Scientist: The target is a nucleoid-associated protein from Carboxydothermus, with this sequence: MVSKGKQEVEKLDLDKLLAQGKKELLAKKIETVSPGGGIKVVLNGLMEVMEIKISPSLFKEEKVEYLEKLLKETFNLAAKRAQKIIAEEVEKNLSNSPLSNLFNLFG

The starting design is a 76-residue minibinder: SDEEVEELVRRLAAIVSEVRPEALPEFLDGLAEILRSRGASPEEVAEAFDDALEAWRRTQRRIVEELRRNVEEARR

The predicted pose of the binder on its target:
Amino acid sequence: MVSKGKQEVEKLDLDKLLAQGKKELLAKKIETVSPGGGIKVVLNGLMEVMEIKISPSLFKEEKVEYLEKLLKETFNLAAKRAQKIIAEEVEKNLSNSPLSNLFNLFG
Amino acid sequence: SDEEVEELVRRLAAIVSEVRPEALPEFLDGLAEILRSRGASPEEVAEAFDDALEAWRRTQRRIVEELRRNVEEARR
Repeated sequence: MVSKGKQEVEKLDLDKLLAQGKKELLAKKIETVSPGGGIKVVLNGLMEVMEIKISPSLFKEEKVEYLEKLLKETFNLAAKRAQKIIAEEVEKNLSNSPLSNLFNLFG
Repeated sequence: SDEEVEELVRRLAAIVSEVRPEALPEFLDGLAEILRSRGASPEEVAEAFDDALEAWRRTQRRIVEELRRNVEEARR
């Protein structure tokens, strides 16, 4: 039977790590610019939209279908880049886990 | 006109919302992987999913606001 004190310590450490992980992801800004520079999308590491900037020239009537296509493409790319950033953060956090350090201390 | 602005904003927002469905499951899978690697229980993972879905809903409102700003600035 694993001691109750160990389980409580692990829960407190997990709450702290989750808060730190969210804070680190929120601080990440992923800027994605469309080919030609007409659209910029900024996401954070939780995939929240922070900014959308569209060149005024893309709002001309003859360009509306191009604007729609480019916006879709730019958001697809932004989402893929955000997923890559999250995956890199997962790998980093596994390497720096405080729980592995605790095992060494008791070891 | 204001009606033309809102219609264009709705069209563009619908396009952006359509893009997000595939990315949301992959994001949730990544979040679950991080939490499970740190010993999170199924209940803690479920709470994190609820938080992420709420953030996603807030982002939908933000997208509409950002698109409206761009449309209005372009039509000045």

Where do the two meet?

Colleague: The binder's first helix lays Leu12, Ile15, Val16 and Val19 along the target helix bearing Leu71 and Phe75. Its second helix follows a target loop and strand, from Glu48 to Ile54, hydrogen-bonding to their backbone and ending beside target Phe59. All structures and outcomes here are computed predictions, untested by experiment.

Scientist: What does R38H, in the binder's first helix, do?

Colleague: The predicted effect is neutral. Arg38 lies against target Leu14 and Leu17, whereas histidine meets target Leu99. One greasy contact may simply substitute for another. The starting design remains the current lead.

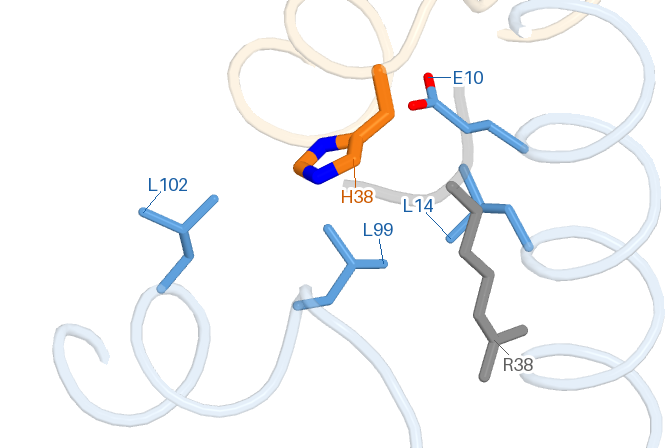
R38H near target Leu14, Leu99 and Leu102, with the old binder laid onto the new pose, the old side chain gray, the new one orange and target residues blue. Dashes in these pictures mark polar contacts in a single prediction; a bond that most other predictions lack is treated as absent in the text.

Scientist: And T59K, in the second helix?

Colleague: That variant is far less likely to bind, by the model. Thr59 rests against target Glu48 and Val49, but with lysine the binder has no reliable placement. A nearby glutamate might seem to invite a positive charge, yet lysine is probably too long to fit so close to the loop.

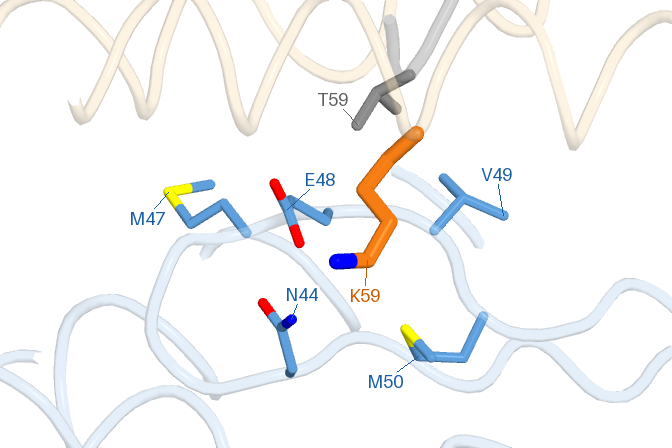
T59K laid onto the earlier pose, beside target Met47, Glu48 and Val49.

Scientist: How does E33A in the first helix fare?

Colleague: The modelled interaction is about as strong as before, so the replacement is not kept. Neither side chain holds a lasting contact with the target. Binder Ala55 and Arg58 lose their contacts with target Glu48, suggesting that the Arg58 salt bridge is dispensable.

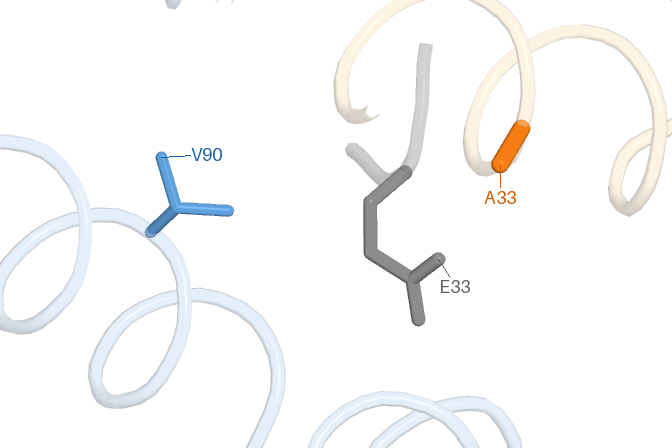
E33A with target Val90.

Scientist: What about R20L, in the same helix?

Colleague: The predicted effect is positive, and this becomes the current lead. Arg20 hydrogen-bonds to the backbone of target Met47, while leucine settles against target Phe75. A hydrophobic side chain plausibly suits these surroundings better than a charge that must shed water. Elsewhere, binder Thr59 trades packing against target Val49 for a hydrogen bond to its backbone, and binder Leu35 leaves target Leu18.

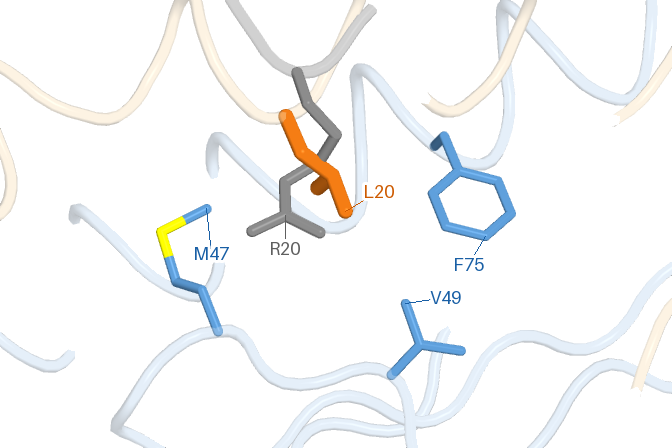
R20L among target Met47, Val49 and Phe75.

Scientist: What happens with V71I, near the end of the second helix?

Colleague: Predicted binding hardly changes, and Val71 stays. Both side chains touch target Phe59, and binder Leu35 regains target Leu18. Valine seems to offer the ring enough hydrophobic surface already.

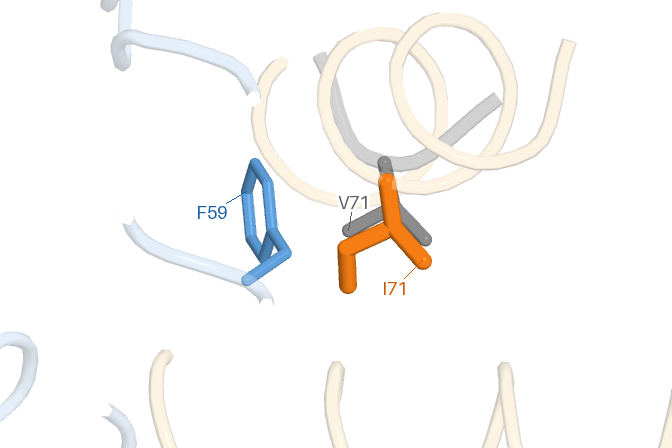
V71I beside target Phe59.

Scientist: And I15G with L67Y, one in each helix?

Colleague: Together they have a large negative predicted effect. In the current lead, Ile15 lies across target Glu68 and Lys72, and Leu67 meets target Ile52; the variant finds no dependable position. Glycine removes packing and tends to loosen helices, while tyrosine may crowd the strand. Either or both could be responsible.

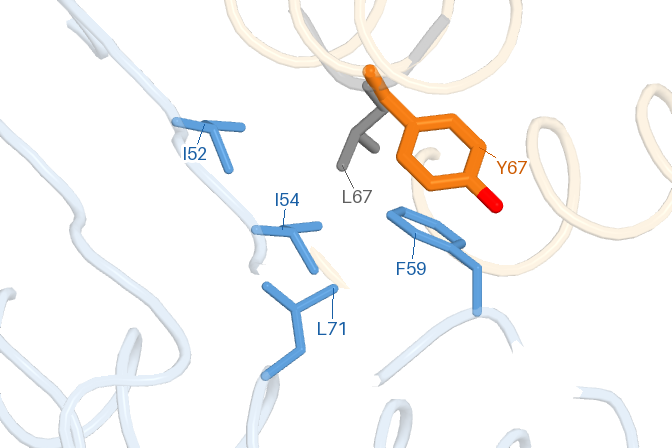
L67Y laid onto the earlier pose, among target Ile52, Ile54, Phe59 and Leu71.

Scientist: What does N70W do in the second helix?

Colleague: By the model, binding becomes much less likely. Asn70 hydrogen-bonds to the backbone of target Ile52 and Ile54, and nestles against Lys53, Ile54 and Phe59. With tryptophan, the arrangement of the complex is uncertain. Asparagine's small amide can both donate and accept hydrogen bonds at a strand edge, a role the bulky ring presumably cannot fill.

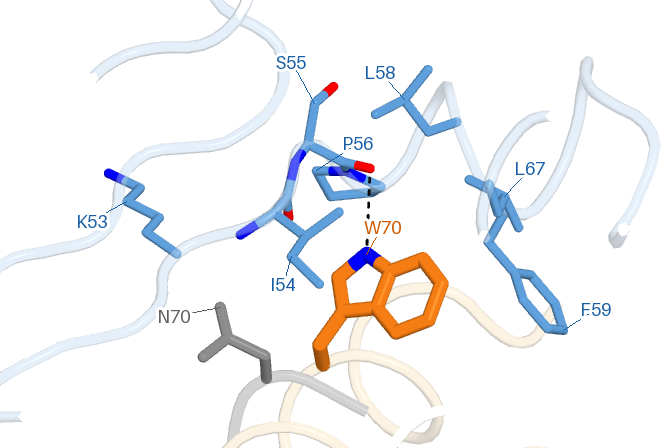
N70W with target Lys53, Ile54, Pro56 and Phe59.

Scientist: How about E26D, in the first helix?

Colleague: It makes no appreciable difference to the prediction and is not carried forward. Both acids only graze target Gln83, so shortening the side chain probably sacrifices little.

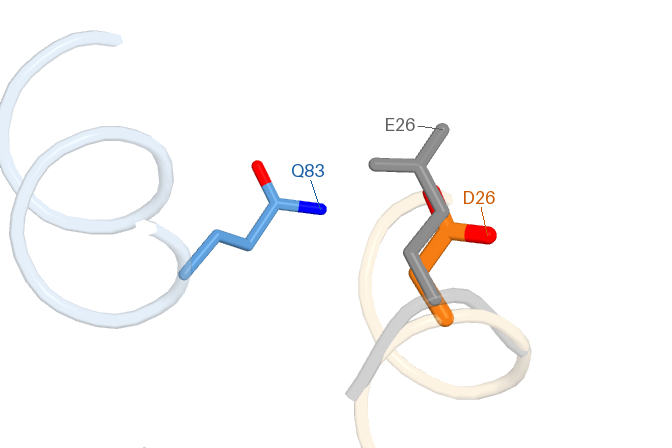
E26D beside target Gln83.

Scientist: And A74L, at the tip of the second helix?

Colleague: The modelled interaction gets much weaker. Leucine touches target Pro56 and Phe59, just as alanine does, but binder Asn70 loses contact with that phenylalanine. The extra bulk may wedge the helix end away from a close fit.

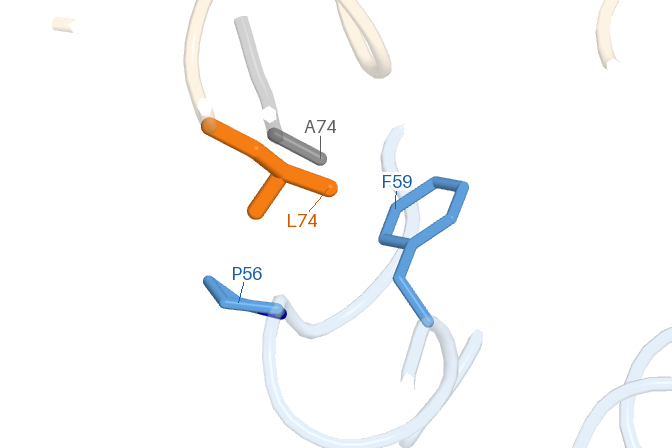
A74L with target Pro56 and Phe59.

Scientist: What comes of pairing A23V in the first helix with T59I in the second?

Colleague: The predicted effect is negative. Val23 keeps alanine's contact with target Met47 and adds Gln83. Ile59 touches target Met47 and Glu48 but lacks the hydroxyl that lets threonine bond to the Val49 backbone. Binder Arg62 picks up a bond to that backbone, and binder Glu18 pairs with target Lys72, while binder Phe27 and Arg58 lose target Met47 and Glu48, respectively. Added bulk may disturb the fit around the loop, though neither replacement can be singled out.

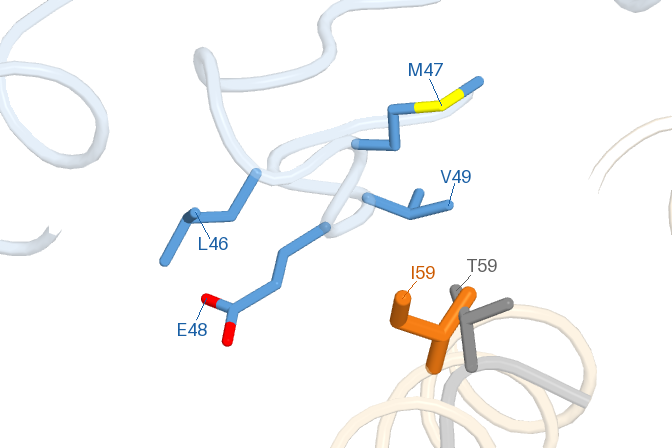
T59I beside target Leu46, Met47, Glu48 and Val49.

Scientist: What about F27Q, in the first helix?

Colleague: The modelled interaction gets stronger, so F27Q joins R20L in the current lead. Phe27 sits against target Leu46, Met47 and Ile86. Glutamine preserves those contacts, reaches Ala82, and hydrogen-bonds to the backbone of target Gly45 and Ala82. The pocket looks hydrophobic, but its backbone groups apparently reward a polar partner. Binder Leu20 also gains target Met47, and binder Ile34 gains target Asn93.

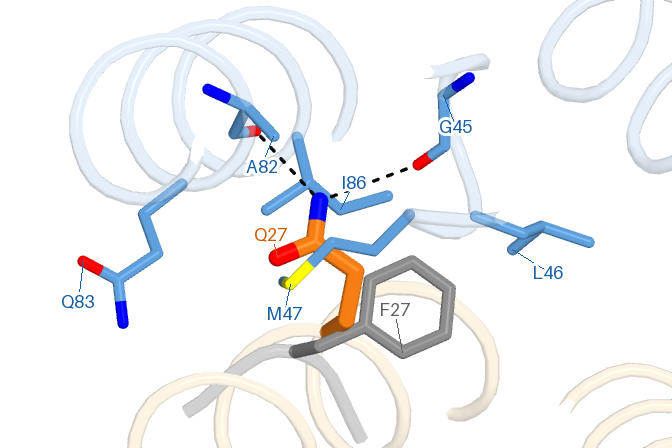
F27Q among target Gly45, Leu46, Met47, Ala82 and Ile86.

Scientist: How does T59S fare?

Colleague: Binding is about equally likely, by the model, and Thr59 is retained. In the current lead, threonine only brushes target Glu48 and Val49; serine rests against Glu48 and bonds to the Val49 backbone. Binder Ile63 is unchanged, and binder Glu66 gains target Glu51. Taken with the lysine and isoleucine variants, this suggests that position 59 suits a small hydroxyl-bearing residue.

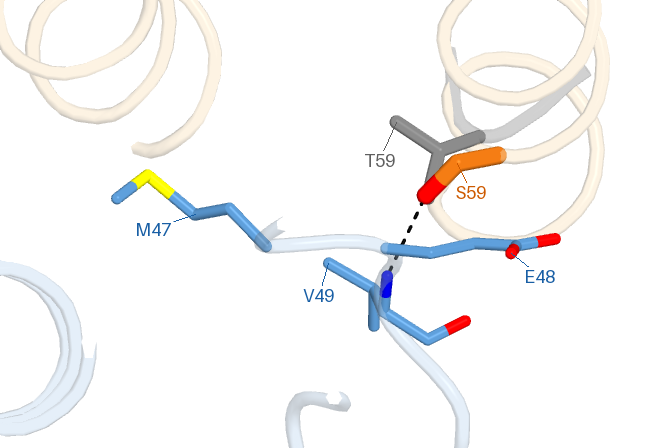
T59S beside target Met47, Glu48 and Val49.

Scientist: And I15Y, in the first helix?

Colleague: The predicted effect is strongly negative. Tyrosine meets target Glu68 and Lys72, as isoleucine does, so the contacts do not explain the drop. Having the same neighbours need not mean fitting them equally well.

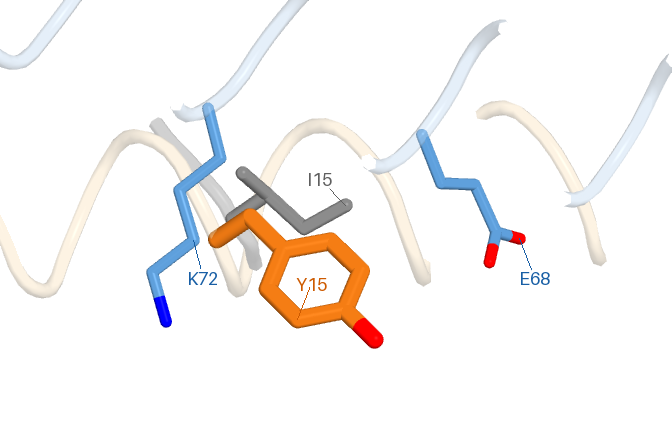
I15Y with target Glu68 and Lys72.

Scientist: What if A23V is combined with D51H, in the second helix?

Colleague: This variant is less likely to bind, by the model. Ala23 contacts target Met47 and Gln83, whereas valine only skims target Phe106. Binder position 51 stays at the fringe of target Lys22. The binder shifts, gaining target Pro98, Asn101 and Leu102, while its Leu20 loses target Met47 and its Glu26 loses target Gln83. Both variants containing A23V fall behind, which casts suspicion on valine without isolating it.

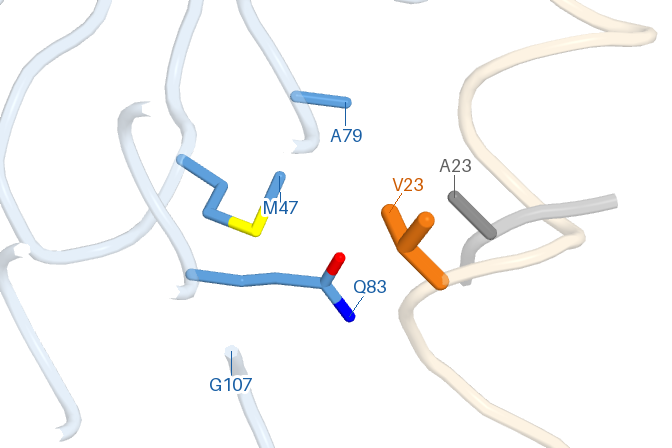
A23V with target Met47, Ala79 and Gln83.

Scientist: What do V16I in the first helix and E44W in the second do together?

Colleague: They weaken the modelled interaction. Ile16 keeps valine's contacts with target Leu71 and Phe75. Trp44 leans on target Asp15 and Leu18, where glutamate hardly reaches Leu18. However, the binder moves: its Gln27 loses the bond to target Gly45, and its Leu20 and Ala23 part from target Met47 and Gln83, respectively. Those losses may outweigh the new packing, and either replacement could cause them.

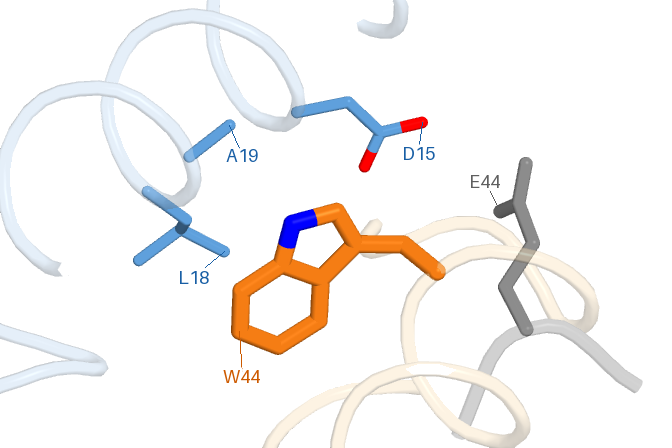
E44W near target Asp15, Leu18 and Ala19, with the old binder laid onto the new pose.

Scientist: And E33R, in the first helix?

Colleague: The prediction is essentially unchanged, as is the current lead. Glu33 now lies against target Val90, and arginine does likewise. Since alanine is also tolerated, charge seems unimportant here.

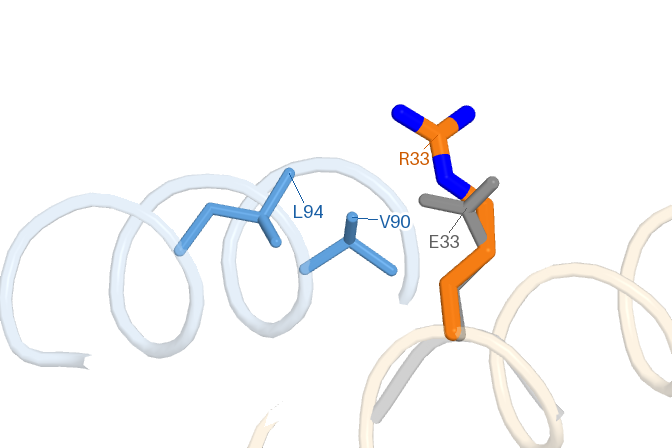
E33R with target Val90 and Leu94.

Scientist: What about V16P in the first helix with E66I in the second?

Colleague: The pair has a positive predicted effect and is kept. Pro16 retains target Phe75 but gives up Leu71, which binder Ile15 now touches. Ile66 still lies against target Ile52, without glutamate's backbone hydrogen bond. Binder Arg69 also loses its bond to that backbone, along with a potentially repulsive approach to target Lys53, and binder Asn70 stops touching that lysine. Hydrophobic packing and reduced repulsion might explain the gain, but neither replacement can take the credit alone, and proline usually strains a helix.

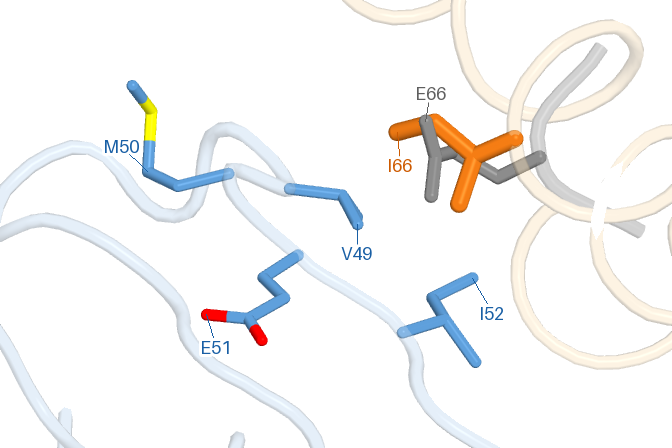
E66I beside target Val49, Met50, Glu51 and Ile52.

Scientist: Which design comes out best overall?

Colleague: The one carrying V16P, R20L, F27Q and E66I. By the model, it is far more likely to bind than the starting design, and its interface is predicted with confidence. Its sequence is: SDEEVEELVRRLAAIPSEVLPEALPEQLDGLAEILRSRGASPEEVAEAFDDALEAWRRTQRRIVEILRRNVEEARR

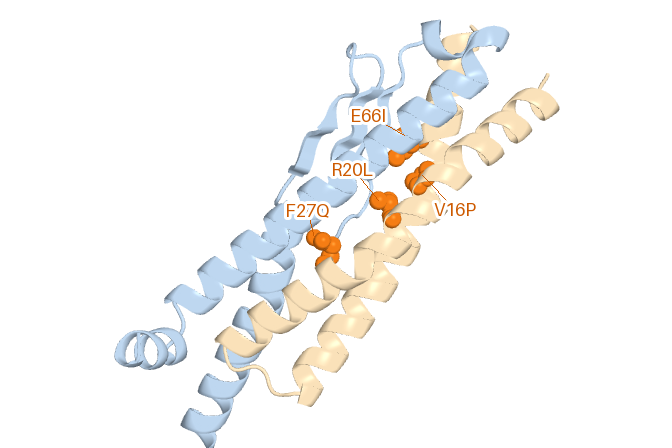
The final complex, with the target pale blue, the binder pale orange and side chains that differ from the start as orange spheres.

Scientist: So what does this target want from a binder?

Colleague: The predictions favor hydrophobic packing combined with well-placed amides. On the binder's first helix, Leu12, Ile15, Pro16, Val19 and Leu20 cover the target surface around Leu71 and Phe75. On the second, Ile63, Ile66 and Leu67 cover target Val49 and Ile52, while binder Val71 and Ala74 meet target Phe59. The amides belong to binder Gln27, bonding to the backbone of target Gly45 and Ala82, and binder Asn70, bonding to that of target Ile52 and Ile54.

They also favor small binder residues where the chains come close: threonine or serine at 59, alanine at 74 and, less certainly, alanine at 23. Binder positions 26, 33, 38 and 71 tolerate the replacements tried. The clearest things to avoid, by the model, are tyrosine at 15, lysine at 59, tryptophan at 70 and leucine at 74, each of which enlarges a side chain already touching the target.